Interface edits in a minibinder against a Pasteurella NTF2 fold immunity protein

The surface covered by the binder on its target, an NTF2 fold immunity protein from Pasteurella, comprised an exposed strand and neighbouring loops, strands and helices bearing aromatic, methionine and charged side chains. The 71-residue minibinder met it mainly with a short strand, the flanking loops and its third helix. All structures and binding effects described here were computed, and would need experiments to confirm them.

Target sequence: MENNETETVALITNKLIAFINEMNKWELKNRAISDELSSKEDLTDDDIEKSREVRRNGLEAIYSKYCTERILKLKSGRMVSLMCSTPPEYAIDTQPIEKIERINKNKYHIYTNQLDGFKHNFRYTIVFKKGEWRFDKKEWFGEEKWESMSL

Starting binder sequence: MTKEEIRKLVKETLKKSKDKKVVAKAVKKLMDFADKEGFLKGYKIYGDYSADNLIEILKKRAGFLYKELEK

Here is the predicted structure of the unmutated complex.
């Protein structure tokens, strides 16, 4: 029992670190693409849509690997906005894990604090489905409660 | 801006949450305040803003400012 929980905590910790690093790469590439587009003199609607497809496909690949099918199929949030920031929201050096909370054998909360930018307190929900752990929710702490946000 | 003024701005903006221009103006007002006060340096956001996306941004920016103003 204790060894299985210790192994699970290590596994989901590594999953979050890997997810944050992949999202960091996506944010940096997404910025580079956006910057390239804004420098074009003869920007067309086709150029914009092709750019969006490249950025969306990159995000879909990450969500497909690390997130539940529910998140992958969302028609809202980051899948629509393709939002990223400078400095990136996802950077392992500036988003340490503060604690990990077991909800049940198939569900954990992972808490992080963002040290830069808007300095949000994040809570990730990771669930065990079909033989693997996948992220299913991200929240930020507002004034008095946790509020949903895009992964 | 004070915390109460920010709360009022958010509350009034949410009454017109489907009006992208109204929400965008409120987000800009909060970001201009944050920049003037030095709470954010070199921060930039990229993306396609719908009204729903801007509401999420509005709430997160207000939350950030509530924390900064308590210092």
């Amino acid at each position: 029992m204790e060894n299985n929980e210790t192994e699970t905590v290590a596994l989901i910790t590594n999953k979050l670190i890997a997810f944050i690093n992949e999202m960091n790469k996506w944010e940096l590439k997404n910025r580079a693409i956006s910057d390239e587009l804004s420098s074009k003199e003869d920007l067309t609607d086709d150029d914009i849509e092709k750019s969006r497809e490249v950025r969306r496909n990159g995000l879909e690949a990450i969500y497909s690997k690390y997130c539940t099918e529910r998140i992958l199929k969302l028609k809202s949030g980051r899948m629509v906005s393709l939002m990223c920031s400078t400095p990136p929201e996802y950077a392992i050096d500036t988003q340490p894990i503060e604690k990990i909370e077991r909800i049940n054998k198939n569900k954990y909360h992972i808490y992080t604090n963002q040290l830069d930018g808007f300095k949000h307190n994040f809570r990730y929900t990771i669930v065990f489905k079909k033989g693997e752990w996948r992220f299913d929710k991200k929240e930020w702490f507002g004034e008095e409660k946790w509020e949903s946000m895009s992964l | 801006m004070t915390k109460e003024e920010i709360r009022k701005l958010v509350k009034e903006t949410l009454k017109k949450s489907k009006d992208k221009k109204v929400v965008a103006k409120a987000v800009k007002k909060l970001m201009d305040f944050a920049d003037k006060e030095g709470f954010l340096k070199g921060y930039k956001i990229y993306g396609d803003y719908s009204a729903d996306n801007l509401i999420e941004i509005l709430k997160k920016r207000a939350g950030f400012l509530y924390k900064e103003l308590e210092k």

Each mutant was made from, and ranked against, the best design so far, called the reference. Edited residues belong to the binder, and the partners they touched belong to the target.

The first mutant had isoleucine in place of Lys44, a strand residue whose backbone was hydrogen-bonded to that of target Thr86. The predicted outcome, against the starting design, was a large loss of binding. The mutant could not be placed reliably on the target. A backbone bond needs no particular side chain, so the original contact did not explain the loss.

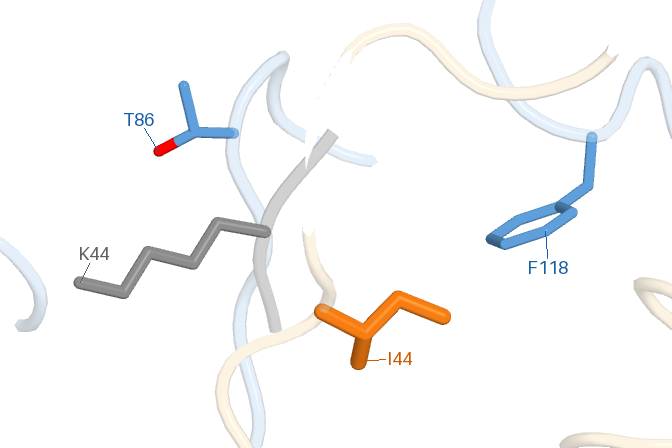
Isoleucine (orange) in place of Lys44 (gray), laid onto the earlier design's pose, with target Thr86 and Phe118 (blue). Here and below, any dashes link polar atoms that lie close in one sampled model; some don't hold up in repeat predictions, and the text doesn't count them.

In the third helix, tyrosine in place of Lys59 and lysine in place of Arg61 altered residues resting on target Trp140 and Phe118, respectively. In the model, the pair appeared to leave the binder worse at binding. No dependable pose emerged, so neither new contacts nor a cause could be assigned.

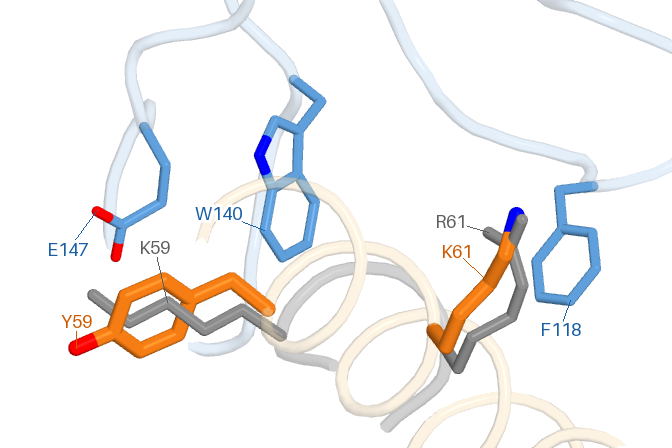
Tyrosine in place of Lys59 and lysine in place of Arg61, with target Phe118, Trp140 and Glu147.

Isoleucine in place of Tyr66 changed a third-helix residue lying against target Glu143. Predicted affinity increased, and this mutant became the reference. Isoleucine touched the same glutamate; a smaller aliphatic group may have fitted more easily, although the contacts offered no clear reason.

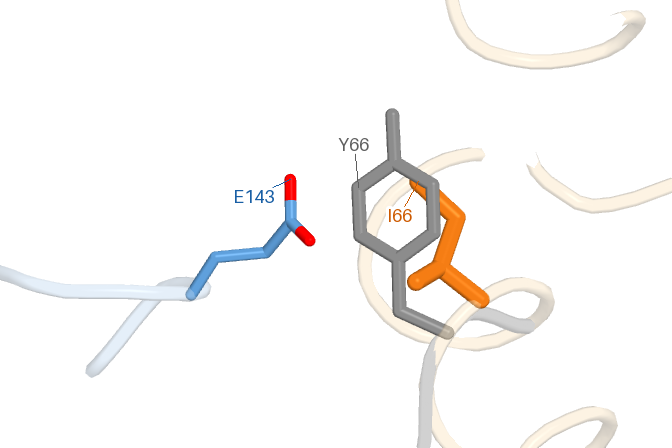
Isoleucine in place of Tyr66, with target Glu143.

Histidine in place of Glu56 came with isoleucine in place of Lys60, both in the third helix. The glutamate had touched target Met149 and hydrogen-bonded to the Ser150 backbone, while the lysine lay against His120 and Trp140. The computed outcome was a loss of binding. His56 had no lasting partner, whereas Ile60 kept both neighbours and added Met149 and a backbone hydrogen bond to His120. Losing the glutamate's contacts or the lysine's charge may have outweighed these additions.

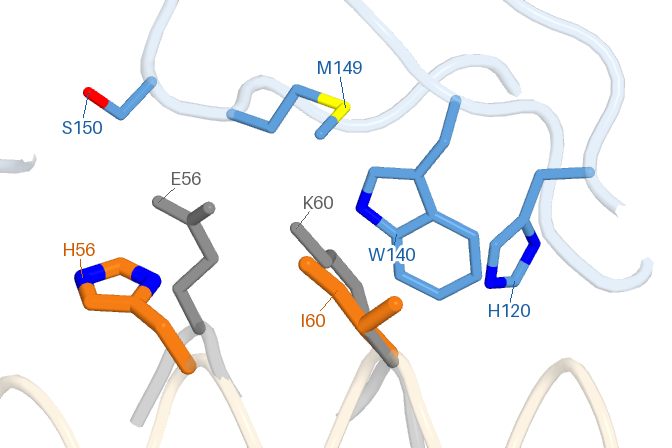
Histidine in place of Glu56 and isoleucine in place of Lys60, with target His120, Trp140, Met149 and Ser150.

The next mutant combined phenylalanine in place of Tyr43, a loop residue against target Ser85 and Phe118, with arginine in place of Lys60, beside His120 and Trp140. The modelled binder appeared far better at binding and became the reference. Phe43 added contact with Gly117. Arg60 also reached Phe118 and Met149, hydrogen-bonded to His120 and formed a salt bridge with Glu89. Its broad guanidinium group, able to pack and donate several hydrogen bonds at once, plausibly suited this site, though the mutant did not separate the edits.

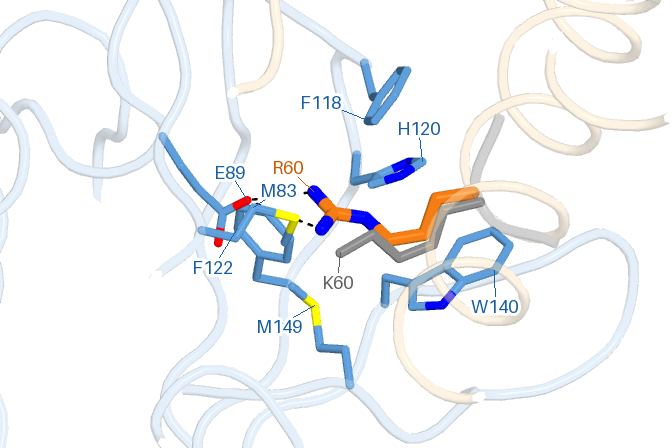
Arginine in place of Lys60, with target Glu89, Phe118, His120, Trp140 and Met149.

Phenylalanine in place of Leu40 and aspartate in place of Phe43 changed two loop residues covering target Gly117 and Phe118, with Phe43 also touching Ser85. Predicted affinity decreased sharply. Each new residue retained only Phe118, and binder Arg60 lost contact with that ring. A carboxylate beside a nonpolar surface was probably costly, and the bulk at position 40 may have contributed.

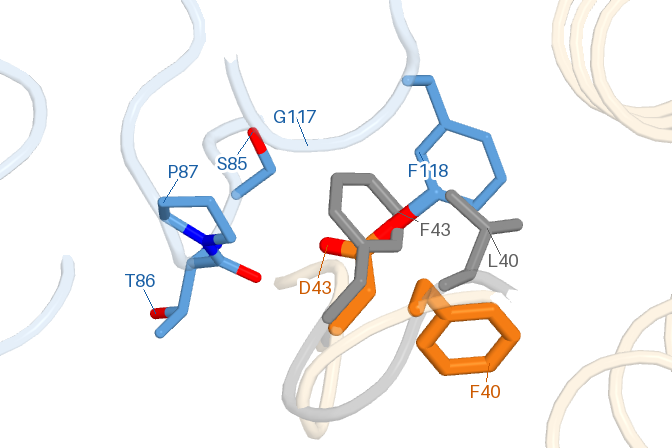
Phenylalanine in place of Leu40 and aspartate in place of Phe43, with target Ser85, Gly117 and Phe118.

Histidine in place of Arg60 changed only the residue that paired with target Glu89 amid Phe118, His120, Trp140 and Met149. The predicted result was a loss of binding. Histidine preserved the packing and hydrogen bonding to His120 but not the salt bridge, and new contacts from binder Met31 and Lys67 did not compensate. This suggested that arginine's reach and positive charge mattered.

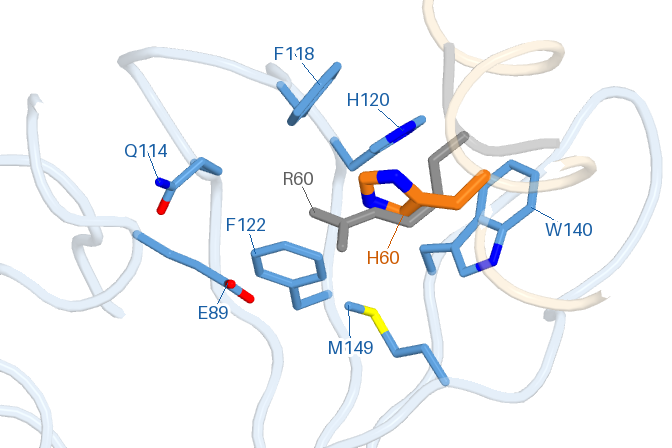
Histidine in place of Arg60, with target Glu89, Phe118, His120, Trp140 and Met149.

Leucine in place of Phe43, which touched target Ser85, Gly117 and Phe118, accompanied phenylalanine in place of Lys44, the backbone partner of Thr86. In the model, the binder appeared worse at binding. Leu43 exchanged Ser85 for Pro87, Phe44 kept the backbone bond and reached Arg31, and binder Leu40 left Phe118. Both mutants lacking Lys44 had fared poorly, hinting at a role for its side chain that the contacts did not reveal.

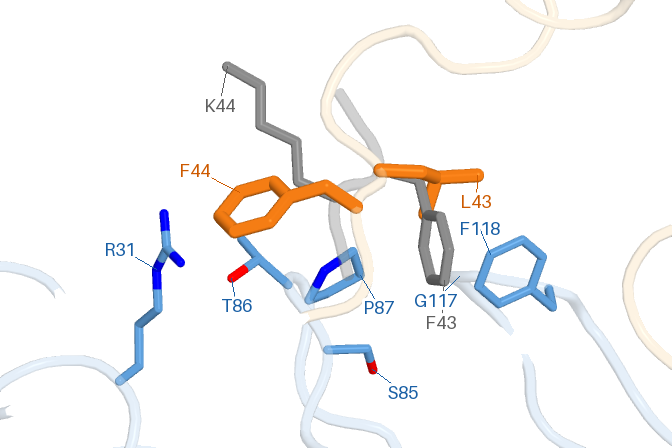
Leucine in place of Phe43 and phenylalanine in place of Lys44, with target Arg31, Thr86, Pro87 and Phe118.

Phenylalanine in place of Ile45 was paired with glutamate in place of Phe64. The strand isoleucine had touched target Met83 and Phe118, and the helical phenylalanine Phe118. Computed affinity fell steeply. Phe45 traded Phe118 for Ser85, while Glu64 stayed against Phe118 and hydrogen-bonded to the Lys119 backbone. Binder Arg60 lost His120, and binder Phe43 lost Gly117. Added bulk, added charge or both probably disturbed the nonpolar cluster around Phe118.

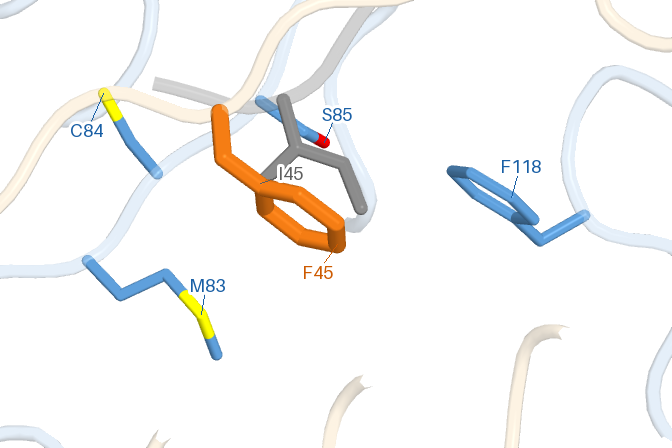
Phenylalanine in place of Ile45, with target Met83, Ser85 and Phe118.

Glutamate in place of Arg7, a first-helix residue salt-bridged to target Glu143, came with leucine in place of Arg61, which rested on Phe118. The predicted binding outcome was a wash, and the reference was kept. Leu61 still touched Phe118. Glu7 brought a like charge near Glu143, which lost contact with binder Ile66 but gained a salt bridge from binder Lys3, possibly offsetting the repulsion.

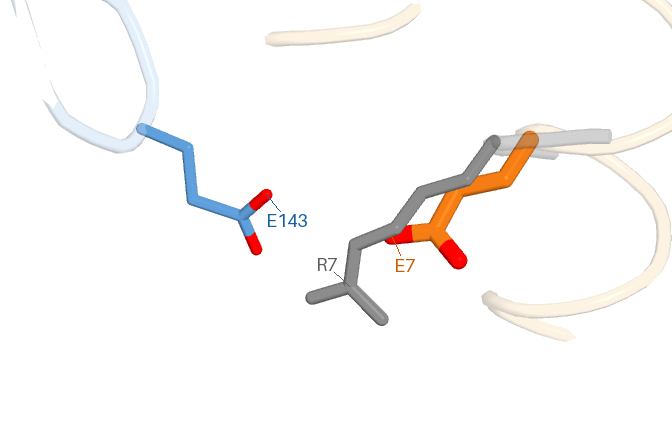
Glutamate in place of Arg7, with target Glu143.

Leucine in place of Phe43, over target Ser85, Gly117 and Phe118, was next combined with histidine in place of Tyr46, a strand residue that touched Arg31 and Cys84 and paired with the Cys84 backbone. The modelled binder appeared no better or worse at binding, and neither edit was kept. His46 retained those contacts, adding Ser85 and a hydrogen bond to Thr86. Leu43 lost Ser85, and binder Leu40 and Arg60 left Phe118, so gains and losses may have cancelled.

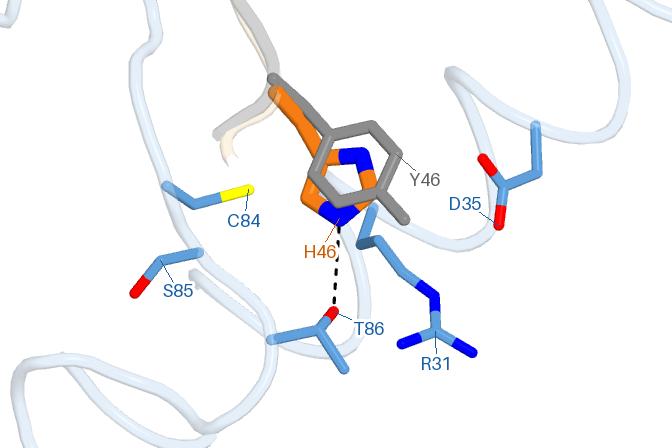
Histidine in place of Tyr46, with target Arg31, Cys84, Ser85 and Thr86.

Tyrosine in place of Arg7 and isoleucine in place of Arg60 changed the salt-bridge partners of target Glu143 and Glu89, respectively. Predicted affinity decreased greatly. Tyr7 lay against Glu143 and hydrogen-bonded to it, while Ile60 kept His120, Trp140 and Met149 but reached neither Glu89 nor Phe118. Because a mutant with reversed charge at position 7 had been tolerated, position 60 was the likelier cause.

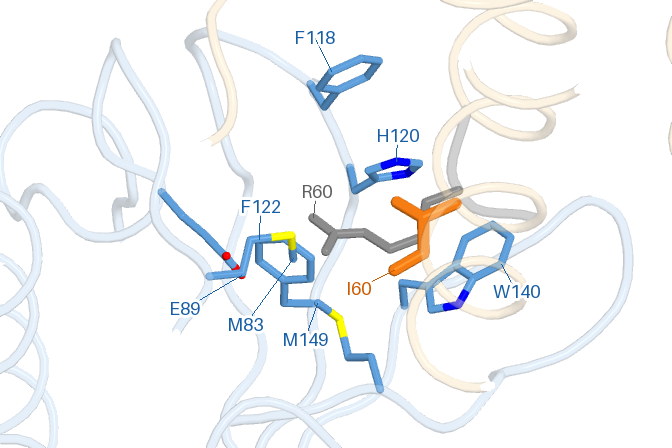
Isoleucine in place of Arg60, with target Glu89, Phe118, His120, Trp140 and Met149.

Glutamate in place of Asp48 accompanied glycine in place of Glu56. The loop aspartate had formed a salt bridge with target Arg52 and a backbone bond with Ser81; Glu56 had touched Met149 and hydrogen-bonded to Ser150. The computed outcome was a large loss of binding. Glu48 preserved both interactions, but Gly56 made no stable contact, and binder Arg60 lost its salt bridge, its His120 hydrogen bond and its Phe118 contact. Glycine may have both removed an anchor and loosened the helix.

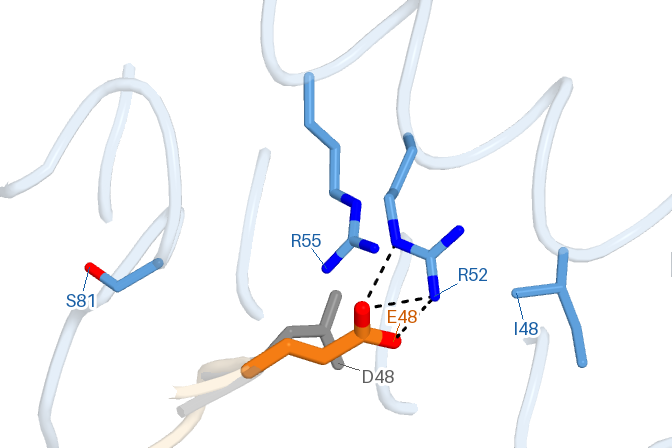
Glutamate in place of binder Asp48, with target Arg52, Arg55 and Ser81.

Valine in place of Ile45, against target Met83 and Phe118, was joined by tryptophan in place of Arg60, the partner of Glu89. In the model, the binder appeared far worse at binding. Trp60 kept the surrounding packing and added Phe122 but formed no salt bridge. The shorter Val45 lost Phe118, and binder Phe43 lost Gly117. Extra aromatic contact apparently could not make up for the missing charge pair, the thinner strand packing, or both.

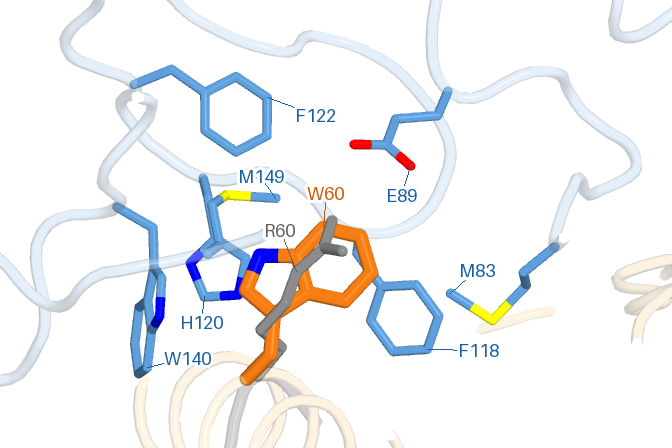
Tryptophan in place of Arg60, with target Glu89, Phe118, His120, Phe122 and Trp140.

Glutamine in place of Arg7 and methionine in place of Asp48 neutralized residues paired with target Glu143 and Arg52, respectively. Predicted affinity was maintained, and the reference stood. Gln7 hydrogen-bonded to Glu143, and Met48 kept the backbone bond while lying against Arg52, Val80 and Ser81, although binder Tyr49 left Met83. Both salt bridges thus seemed replaceable by other contacts.

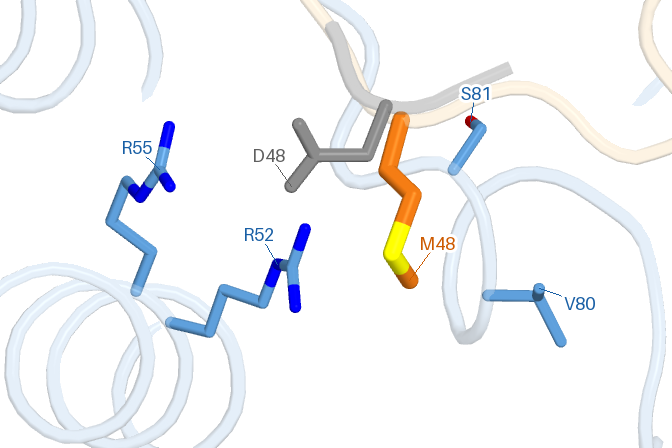
Methionine in place of Asp48, with target Arg52, Val80 and Ser81.

Histidine in place of Tyr46, beside target Arg31 and Cys84, recurred with isoleucine in place of Lys59, which rested on Trp140. The predicted outcome was a large loss of binding. His46 again added Ser85 and Thr86, Ile59 still touched Trp140, and binder Arg60 left Phe118. Similar shifts had been tolerated in the earlier histidine mutant, so the contacts explained little. Suspicion fell on position 59, where a beta-branched residue might suit the helix less well than flexible lysine.

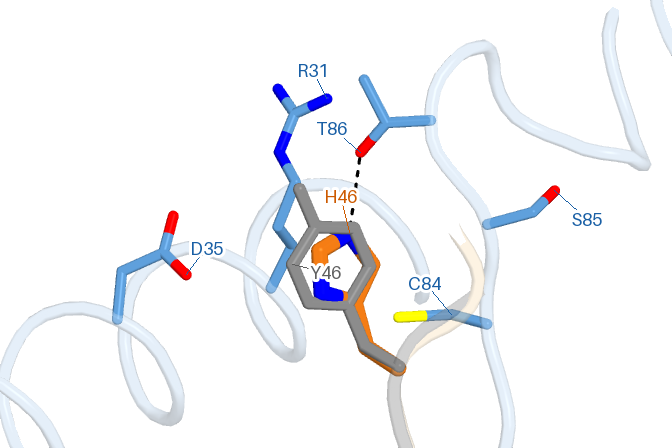
Histidine in place of Tyr46, with target Arg31, Asp35, Cys84, Ser85 and Thr86.

Leucine in place of Tyr49, a loop residue on target Met83, came with serine in place of Asn53, a third-helix residue against Ser81. The modelled binder appeared better at binding and became the reference. Leu49 kept Met83, while Ser53 only grazed Gly77 and Ser81. Smaller side chains may have eased the fit, but the contacts gave no clear explanation and neither edit could be credited alone.

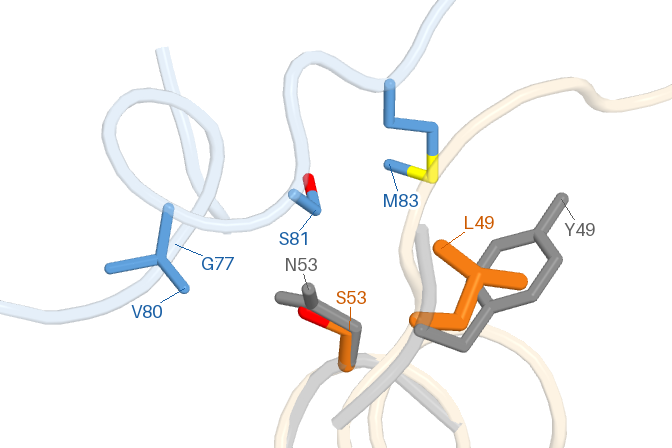
Leucine in place of Tyr49 and serine in place of Asn53, with target Gly77, Ser81 and Met83.

Tyrosine in place of Phe43 restored the starting residue over target Ser85, Gly117 and Phe118. Computed affinity was about the same, and the reference kept phenylalanine. Tyrosine held all three contacts and added Pro87. The hydroxyl seemed to matter little, implying that Arg60 had supplied most of the earlier joint gain.

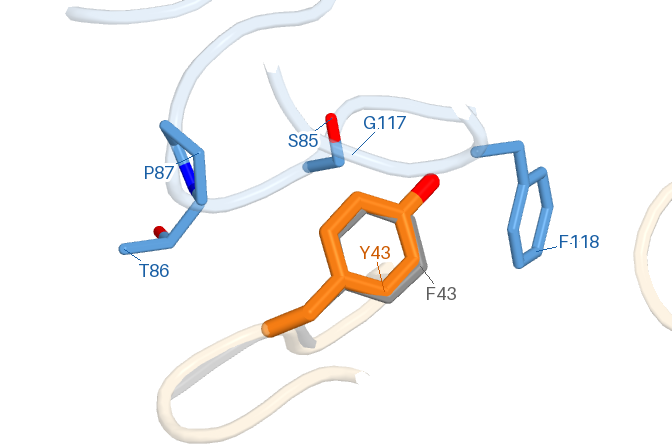
Tyrosine in place of Phe43, with target Ser85, Pro87, Gly117 and Phe118.

The best design overall carried forward Phe43, Leu49, Ser53, Arg60 and Ile66. Its interface was modelled with confidence, and its predicted binding was far better than that of the starting design.

Final binder sequence: MTKEEIRKLVKETLKKSKDKKVVAKAVKKLMDFADKEGFLKGFKIYGDLSADSLIEILKRRAGFLIKELEK

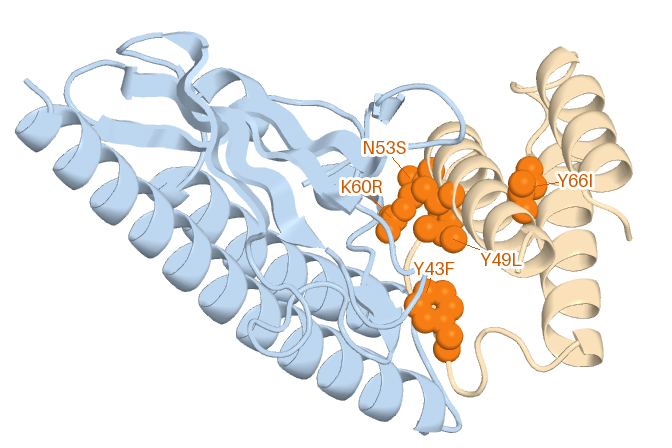
The final complex, with the target pale blue, the binder pale orange and side chains that differ from the start as orange spheres.

The predictions most clearly favored arginine at binder position 60, pairing with target Glu89 while packing among Phe118, His120, Trp140 and Met149. They also favored nonpolar cover for target Phe118 from binder Leu40, Ile45, Phe64 and phenylalanine or tyrosine at 43, alongside backbone bonds from binder positions 44, 46 and 48 to target Thr86, Cys84 and Ser81. Lysine was preferred at 44 and isoleucine at 66, as were, on the evidence of paired edits, Glu56, Lys59 and the smaller Leu49 and Ser53. The binder's salt bridges at 7 and 48 appeared more negotiable. The predictions argued against histidine, isoleucine or tryptophan at 60 and hydrophobic replacements for Lys44, and, less directly, against acidic residues at 43 or 64, resizing Ile45, and giving up the contacts of Glu56.